# Shaping a minibinder's interface with HPr

The target is an HPr family phosphocarrier protein from Alphaproteobacteria.

Target sequence: MSDTGEPIHSNDNEAHHLTLTLVNRRGLHARAAARFVRELEFFRADVAVSRDGQTVDGRSIMGLLMLGVPCGQTISLTVTGPEAAAAAAALTALVNDGFGERD

Starting binder sequence: SPTIYDAIVREVRMLLGKGRDPKAVLAFVDAVIPKFLKDDTPEEREEGKDRMRKMRERAVELKEAAAQ

A model of the two together, with the target as the first chain:
Amino acid sequence: MSDTGEPIHSNDNEAHHLTLTLVNRRGLHARAAARFVRELEFFRADVAVSRDGQTVDGRSIMGLLMLGVPCGQTISLTVTGPEAAAAAAALTALVNDGFGERD
Amino acid sequence: SPTIYDAIVREVRMLLGKGRDPKAVLAFVDAVIPKFLKDDTPEEREEGKDRMRKMRERAVELKEAAAQ
Repeated sequence: MSDTGEPIHSNDNEAHHLTLTLVNRRGLHARAAARFVRELEFFRADVAVSRDGQTVDGRSIMGLLMLGVPCGQTISLTVTGPEAAAAAAALTALVNDGFGERD
Repeated sequence: SPTIYDAIVREVRMLLGKGRDPKAVLAFVDAVIPKFLKDDTPEEREEGKDRMRKMRERAVELKEAAAQ
């Protein structure tokens, strides 16, 4: 449950919760993880990425690779920070576009 | 892609800068490398063997630099 948003600090003042499905054939593989991390670099936001009770830092390419989510499976994101809404929208678009992959 | 290699090296540097145990960081790199190679075509897989060696050498270099 989120606050009313009254206390504003650097990057923890707002949380967005998402569930996204991997649609590209290779899922959250090396190239996709790299795109995810690069996309997040455009925003003042932090992302926790979870699957099956395991949570990794969305800025960690190594963490994302260890998560290794295949096509058709879901990930849960918790996005926080001053630009959390914009980051959440961008990551949603990226994942739904299959990270730009056509195979 | 050099981008994936660069991203891993950047993360290793960050983790060592945060004081993480260098042996644990290197072990984590080793666990990641096979997943990295799964994306490769057969031709890229041969390049991946060399890339894997370079990533390990780089992680060792960063580990030793952090120990100074």

None of these binders has been made or tested; their structures and binding outcomes are all predictions.

## The binder's first and second helices

The first candidate applies Arg10Tyr + Lys35Tyr to the starting binder, which serves as the template until a better design replaces it. Arg10, in the binder's first helix, forms a salt bridge with target Glu41. Lys35, in its second helix, lies against target Leu65 and Met66.

Computed binding goes down, and both mutations are dropped. The model cannot place this candidate reliably, so the tyrosines' contacts are unknown. A neutral tyrosine cannot replace the charge pairing with target Glu41, which is a plausible cost, but either mutation could be responsible.

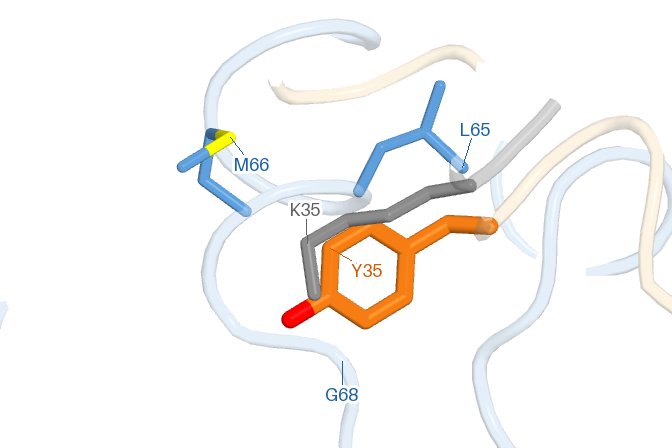
Lys35Tyr laid onto the template's pose, with the old side chain in gray, the new one in orange and target Leu65, Met66 and Gly68 in blue. Each close-up shows one of several predicted models, with close polar atoms joined by dashes; the text follows the consensus of the predictions, so the two can differ.

Ile4Val shortens a side chain near the start of the binder's first helix, where isoleucine touches target Ala30. By the model, this candidate is more likely to bind, and it becomes the template.

Valine keeps that contact and also meets target Arg31. Elsewhere, binder Phe36 comes against target Ala30, while binder Asp39 loses a hydrogen bond to target His29. Valine is branched like isoleucine but one carbon smaller, which may let the binder settle more comfortably against this target helix.

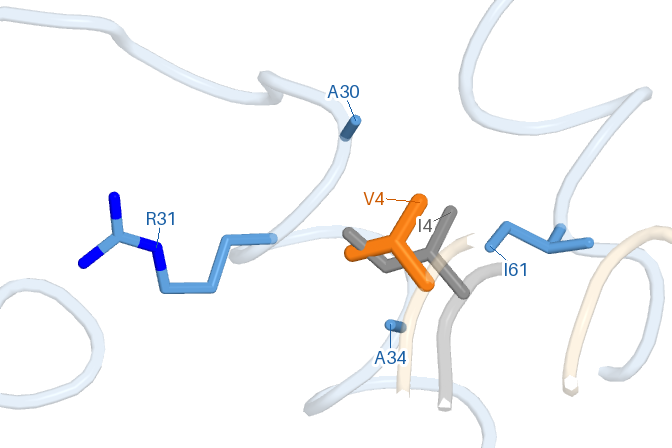
Ile4Val beside target Ala30, Arg31, Ala34 and Ile61.

Val32Met puts a longer, more flexible side chain in the binder's second helix. The valine rests on a hydrophobic patch formed by target Met62, Leu65 and Met66. Predicted binding falls, so the template keeps Val32.

Methionine reaches target Leu65 and Met66 but misses Met62. Binder Ile8 also loses target Met62, and binder Ala31 and Lys35 lose target Met66. New contacts appear farther along: binder Asp39 touches target Arg26, and binder Asp40 and Glu44 form salt bridges with target Arg31. The longer side chain probably shifts the binder on the hydrophobic patch, at a cost that the new charge pairs do not repay.

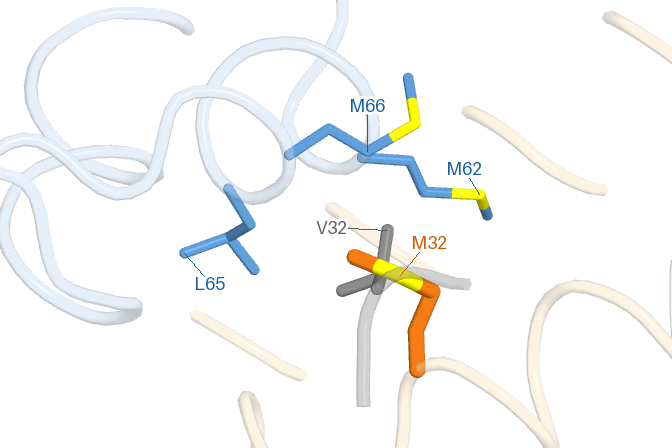
Val32Met with target Met62, Leu65 and Met66.

Ala7Leu + Lys35Arg changes both helices at once. In the template, binder Ala7 touches target Ile61, and binder Lys35 touches target Met66. Computed binding goes up, and both mutations join Val4 in the template.

The leucine spans target Ala34 and Ile61. The arginine lies along target Leu65 and Met66 and hydrogen-bonds to their backbone, while binder Val4 gives up its contact with target Arg31. Leucine may bury surface that alanine leaves open, and arginine's broad tip is well suited to backbone carbonyls. Since the two arrive together, neither can be given the credit.

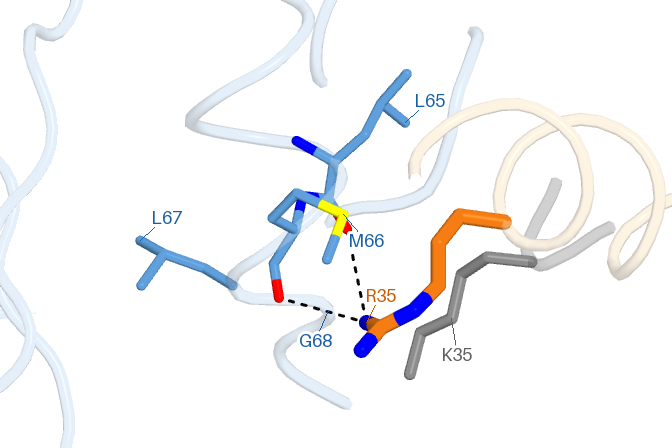
Lys35Arg near target Leu65, Met66, Leu67 and Gly68, with the old binder laid onto the new pose.

Phe36Ile replaces an aromatic ring in the binder's second helix, next to target Ala30, with a smaller branched side chain. The model finds the candidate about as likely to bind as the template, and the mutation is not carried forward.

Isoleucine touches target Leu65 as well as Ala30, and binder Ile8 picks up target Ile61. In this template, either hydrophobic side chain seems adequate. Extra contacts do not automatically improve a prediction.

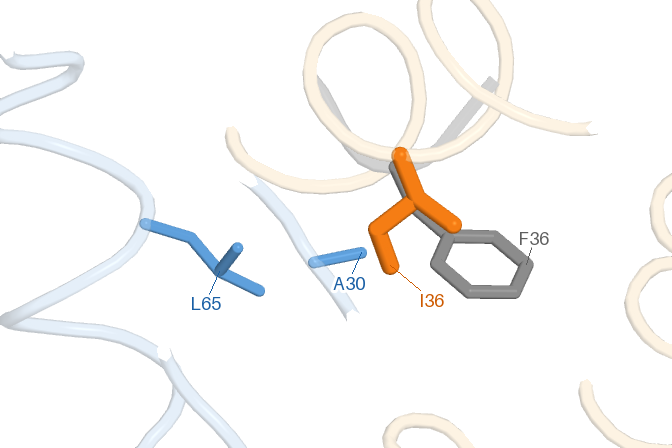
Phe36Ile with target Ala30 and Leu65.

## The center of the interface and its surroundings

Asp50Glu lengthens an acidic side chain in the binder's third helix, where aspartate has no consistent contact with the target. Computed binding is essentially unchanged, and Asp50 stays. Glutamate finds no lasting partner either, as might be expected when the same charge is kept at a position away from the interface.

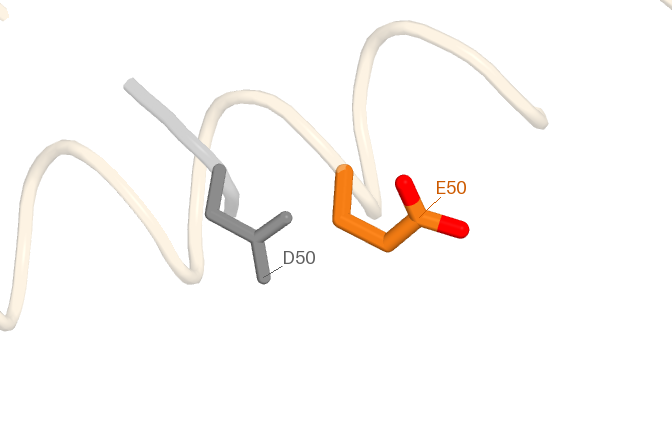
Asp50Glu, with no target residue near enough to draw.

Glu11Arg reverses a charge in the binder's first helix. The glutamate sits against target Ser60 and Met62, and it hydrogen-bonds to Ser60 and to the backbone of target Ile61 and Met62. This candidate is far less likely to bind, by the model, and is set aside.

No dependable arrangement of the complex emerges, so the explanation rests on the old contacts. Target Ile61 and Met62 begin a helix, where exposed backbone NH groups welcome a negatively charged hydrogen-bond acceptor. Arginine is longer, positive and a donor, so it probably cannot cap the helix in the same way.

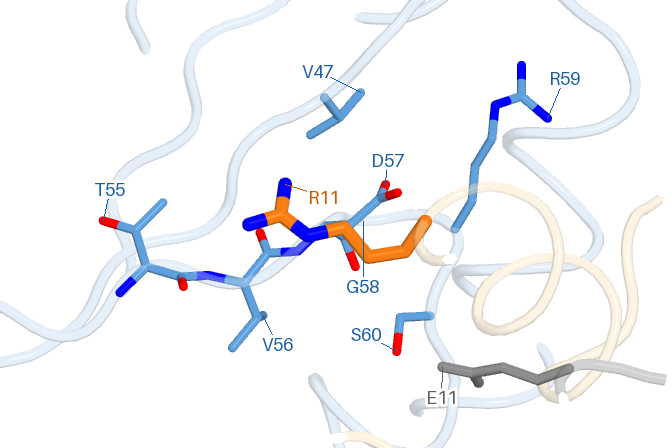
Glu11Arg laid onto the template's pose, among target residues including Asp57, Gly58, Arg59 and Ser60.

Leu15Phe enlarges a residue farther along the binder's first helix, where leucine only grazes target Met62. Modelled binding goes down, and the template retains leucine.

The phenylalanine makes fuller contact with target Met62, so the contacts do not explain the decline. One possibility is that the rigid ring fits poorly among the binder's own side chains.

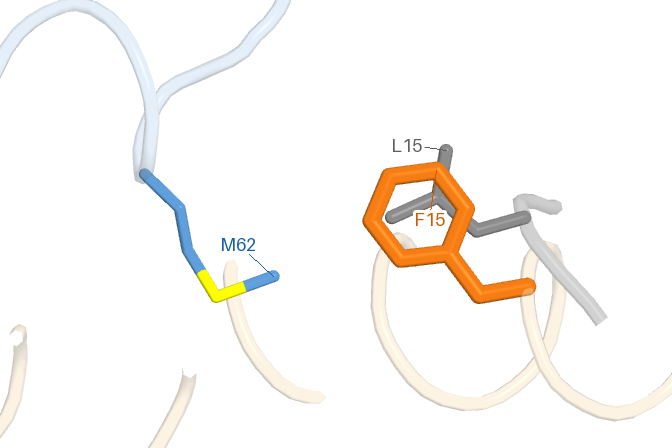
Leu15Phe next to target Met62.

Phe36Asp puts a short, charged side chain where the binder's ring meets target Ala30. Computed binding drops sharply, leaving the template as it is.

Aspartate loses that contact and only brushes target His29, although binder Val4 regains target Arg31. Isoleucine is tolerated here, so the ring itself seems dispensable. The likelier problem is the loss of hydrophobic contact, together with the cost of bringing a charge close to a nonpolar surface.

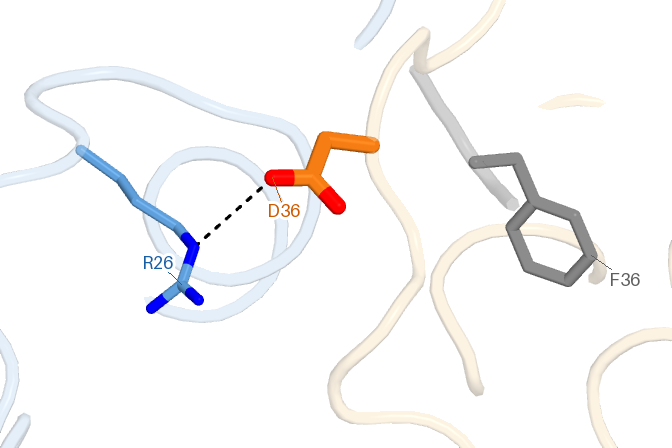
Phe36Asp near target Arg26, with the old binder laid onto the new pose.

Glu11Trp places a large aromatic group at the binder position that hydrogen-bonds to target Ser60 and the backbone of Ile61 and Met62. The model makes this candidate much less likely to bind, and Glu11 is kept.

The binder's placement is too uncertain to assign new contacts. Tryptophan offers plenty of hydrophobic surface but, like arginine, lacks glutamate's acceptor oxygens. Together, the two results suggest that this site needs a fairly compact hydrogen-bond acceptor.

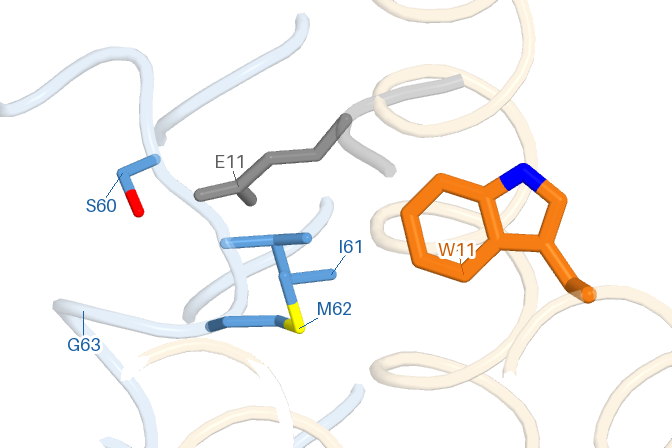
Glu11Trp laid onto the template's pose, with target Ser60, Ile61, Met62 and Gly63.

## The end of the second helix and the adjoining loop

Asp40Gln removes a negative charge from the loop after the binder's second helix. The aspartate has no persistent partner on the target. Predicted binding rises, and Gln40 enters the template.

Glutamine has no regular target contact either. However, binder Glu44 gains a salt bridge with target Arg26, while binder Arg35 loses its hydrogen bond to the backbone of target Leu65. The benefit appears to be indirect, perhaps through a change in the loop's shape or charge that helps position the third helix.

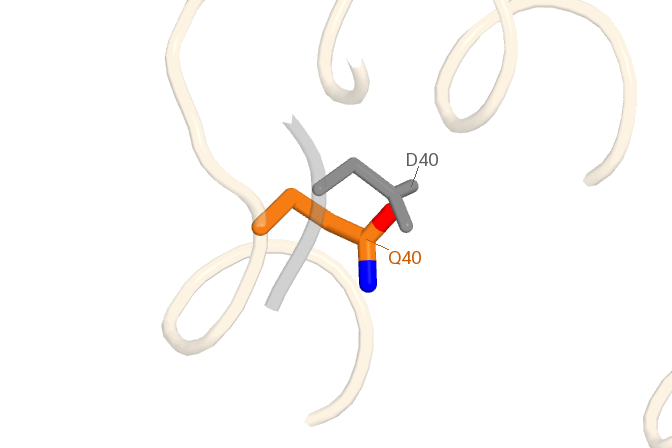
Asp40Gln, with no target residue within drawing distance.

Phe36Ile is now applied to the template containing Gln40, in which the phenylalanine still touches target Ala30. Computed binding goes up by a large margin, and this candidate becomes the template.

As before, isoleucine contacts target Ala30 and Leu65. This time, binder Ser1 also meets target Arg38, binder Glu11 settles against target Ile61, and binder Asp39 makes a backbone hydrogen bond with target Arg26. The only sequence difference from the earlier Phe36Ile candidate is Gln40, so the altered loop may allow the smaller side chain to seat the whole binder better. A mutation that is neutral in one template can matter greatly in another.

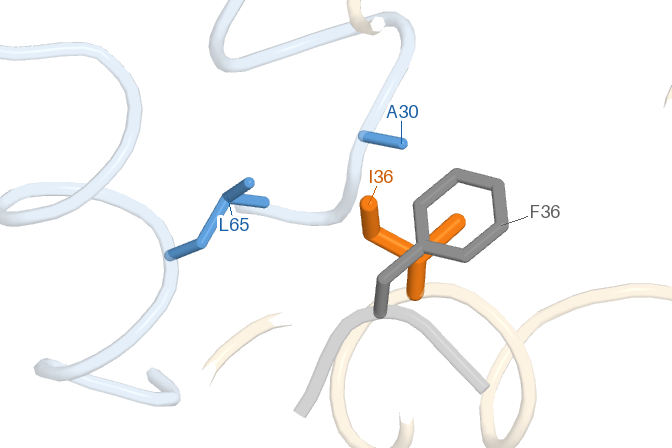
Phe36Ile in the Gln40 template, with target Ala30 and Leu65.

## Side chains facing target Met62, Met66 and Ala30

Phe28Tyr adds a hydroxyl to a ring in the binder's second helix that lies across target Met62 and Met66. Modelled binding holds about level, and Phe28 remains.

Tyrosine preserves both contacts and adds a hydrogen bond to the backbone of target Gly63. That bond may do little more than repay the cost of taking the hydroxyl out of water.

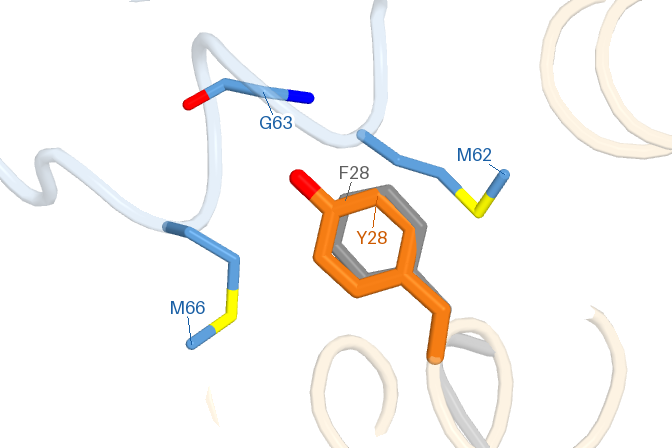
Phe28Tyr alongside target Met62, Gly63 and Met66.

Ala31Leu adds bulk one turn along the same binder helix, where alanine touches target Met66. By the model, the candidate is far less likely to bind, so alanine stays.

Leucine still contacts only target Met66, and binder Ile8 loses target Ile61. These modest changes do not fully explain so large a drop. Alanine may already fill the available space, leaving leucine to wedge the surfaces apart.

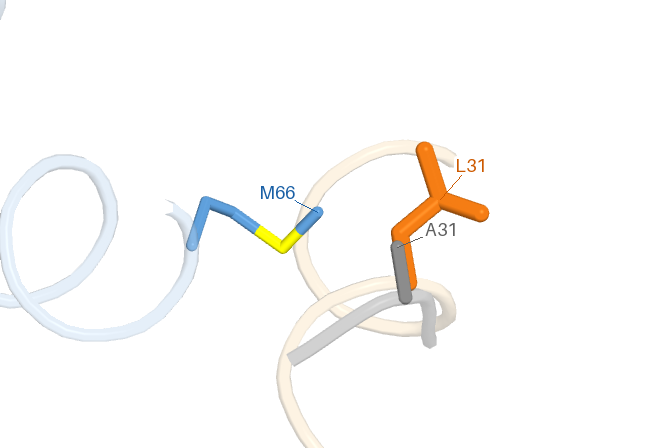
Ala31Leu facing target Met66.

Val4Leu lengthens a side chain in the binder's first helix and moves its branch point outward. In the current template, valine touches target Ala30 and Ile61. Computed binding declines, and the mutation is dropped.

Leucine holds on to target Ile61 but loses Ala30. Binder Ser1 also leaves target Arg38, and the salt bridge between binder Glu44 and target Arg26 disappears. Valine outperforms both isoleucine and leucine in their respective comparisons, which suggests a space best filled by a small hydrophobic group.

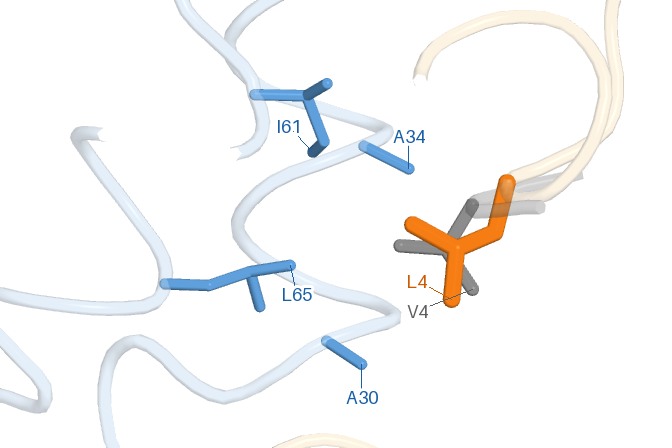
Val4Leu amid target Ala30, Ala34, Ile61 and Leu65.

Phe28Met exchanges the binder ring that covers target Met62 and Met66 for a flexible chain. The predicted likelihood of binding hardly moves, and the template keeps phenylalanine.

The new side chain touches only target Met62, and binder Val29 loses its own contact with that residue. With tyrosine also tolerated, this position seems to accept several sizable, largely hydrophobic shapes.

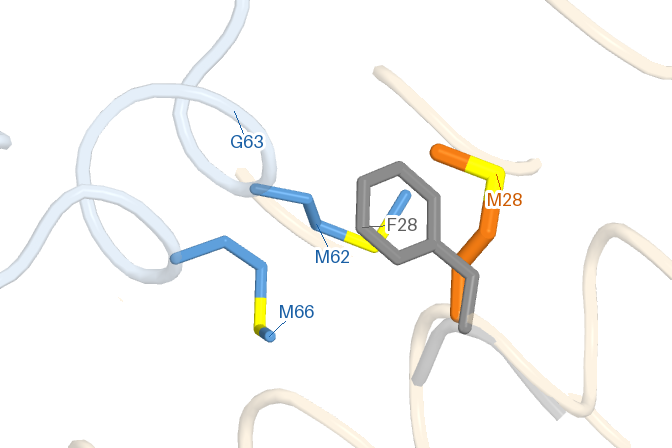
Phe28Met with target Met62, Gly63 and Met66.

## The interface as a whole

The best design carries Ile4Val + Ala7Leu + Lys35Arg + Phe36Ile + Asp40Gln. By the model, it is far more likely to bind than the starting binder, and its interface is predicted with confidence.

Final binder sequence: SPTVYDLIVREVRMLLGKGRDPKAVLAFVDAVIPRILKDQTPEEREEGKDRMRKMRERAVELKEAAAQ

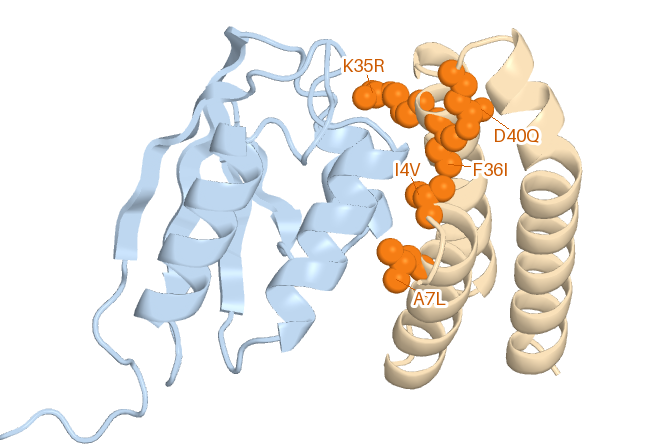
The final complex, with the target in pale blue, the binder in pale orange and the side chains that differ from the start as orange spheres.

The predictions favor a binder that covers the target's hydrophobic surface with closely fitted side chains. On the binder's first helix, Val4, Leu7 and Ile8 together cover target Ala30, Ala34, Val37, Ile61 and Met62. On its second, Phe28, Val29, Ala31 and Val32 cover target Met62, Leu65 and Met66, while binder Ile36 bridges target Ala30 and Leu65. Small side chains are favored at binder positions 4, 31 and 32, whereas position 28 accepts phenylalanine, tyrosine or methionine. Position 36 calls for a hydrophobic residue, with isoleucine preferred when the binder also has Gln40.

Among the polar contacts, the predictions most clearly favor binder Glu11, which caps the target helix next to Ser60. The best design also pairs binder Arg10 with target Glu41, binder Arg35 with the backbone of target Met66, and binder Glu44 with target Arg26 and Arg31, although no candidate isolates their contributions.

The predictions argue most strongly against a bulky or positive replacement for binder Glu11, an acidic residue at position 36 and added bulk at position 31. They also disfavor the larger side chains tried at binder positions 4, 15 and 32, even where new contacts appear.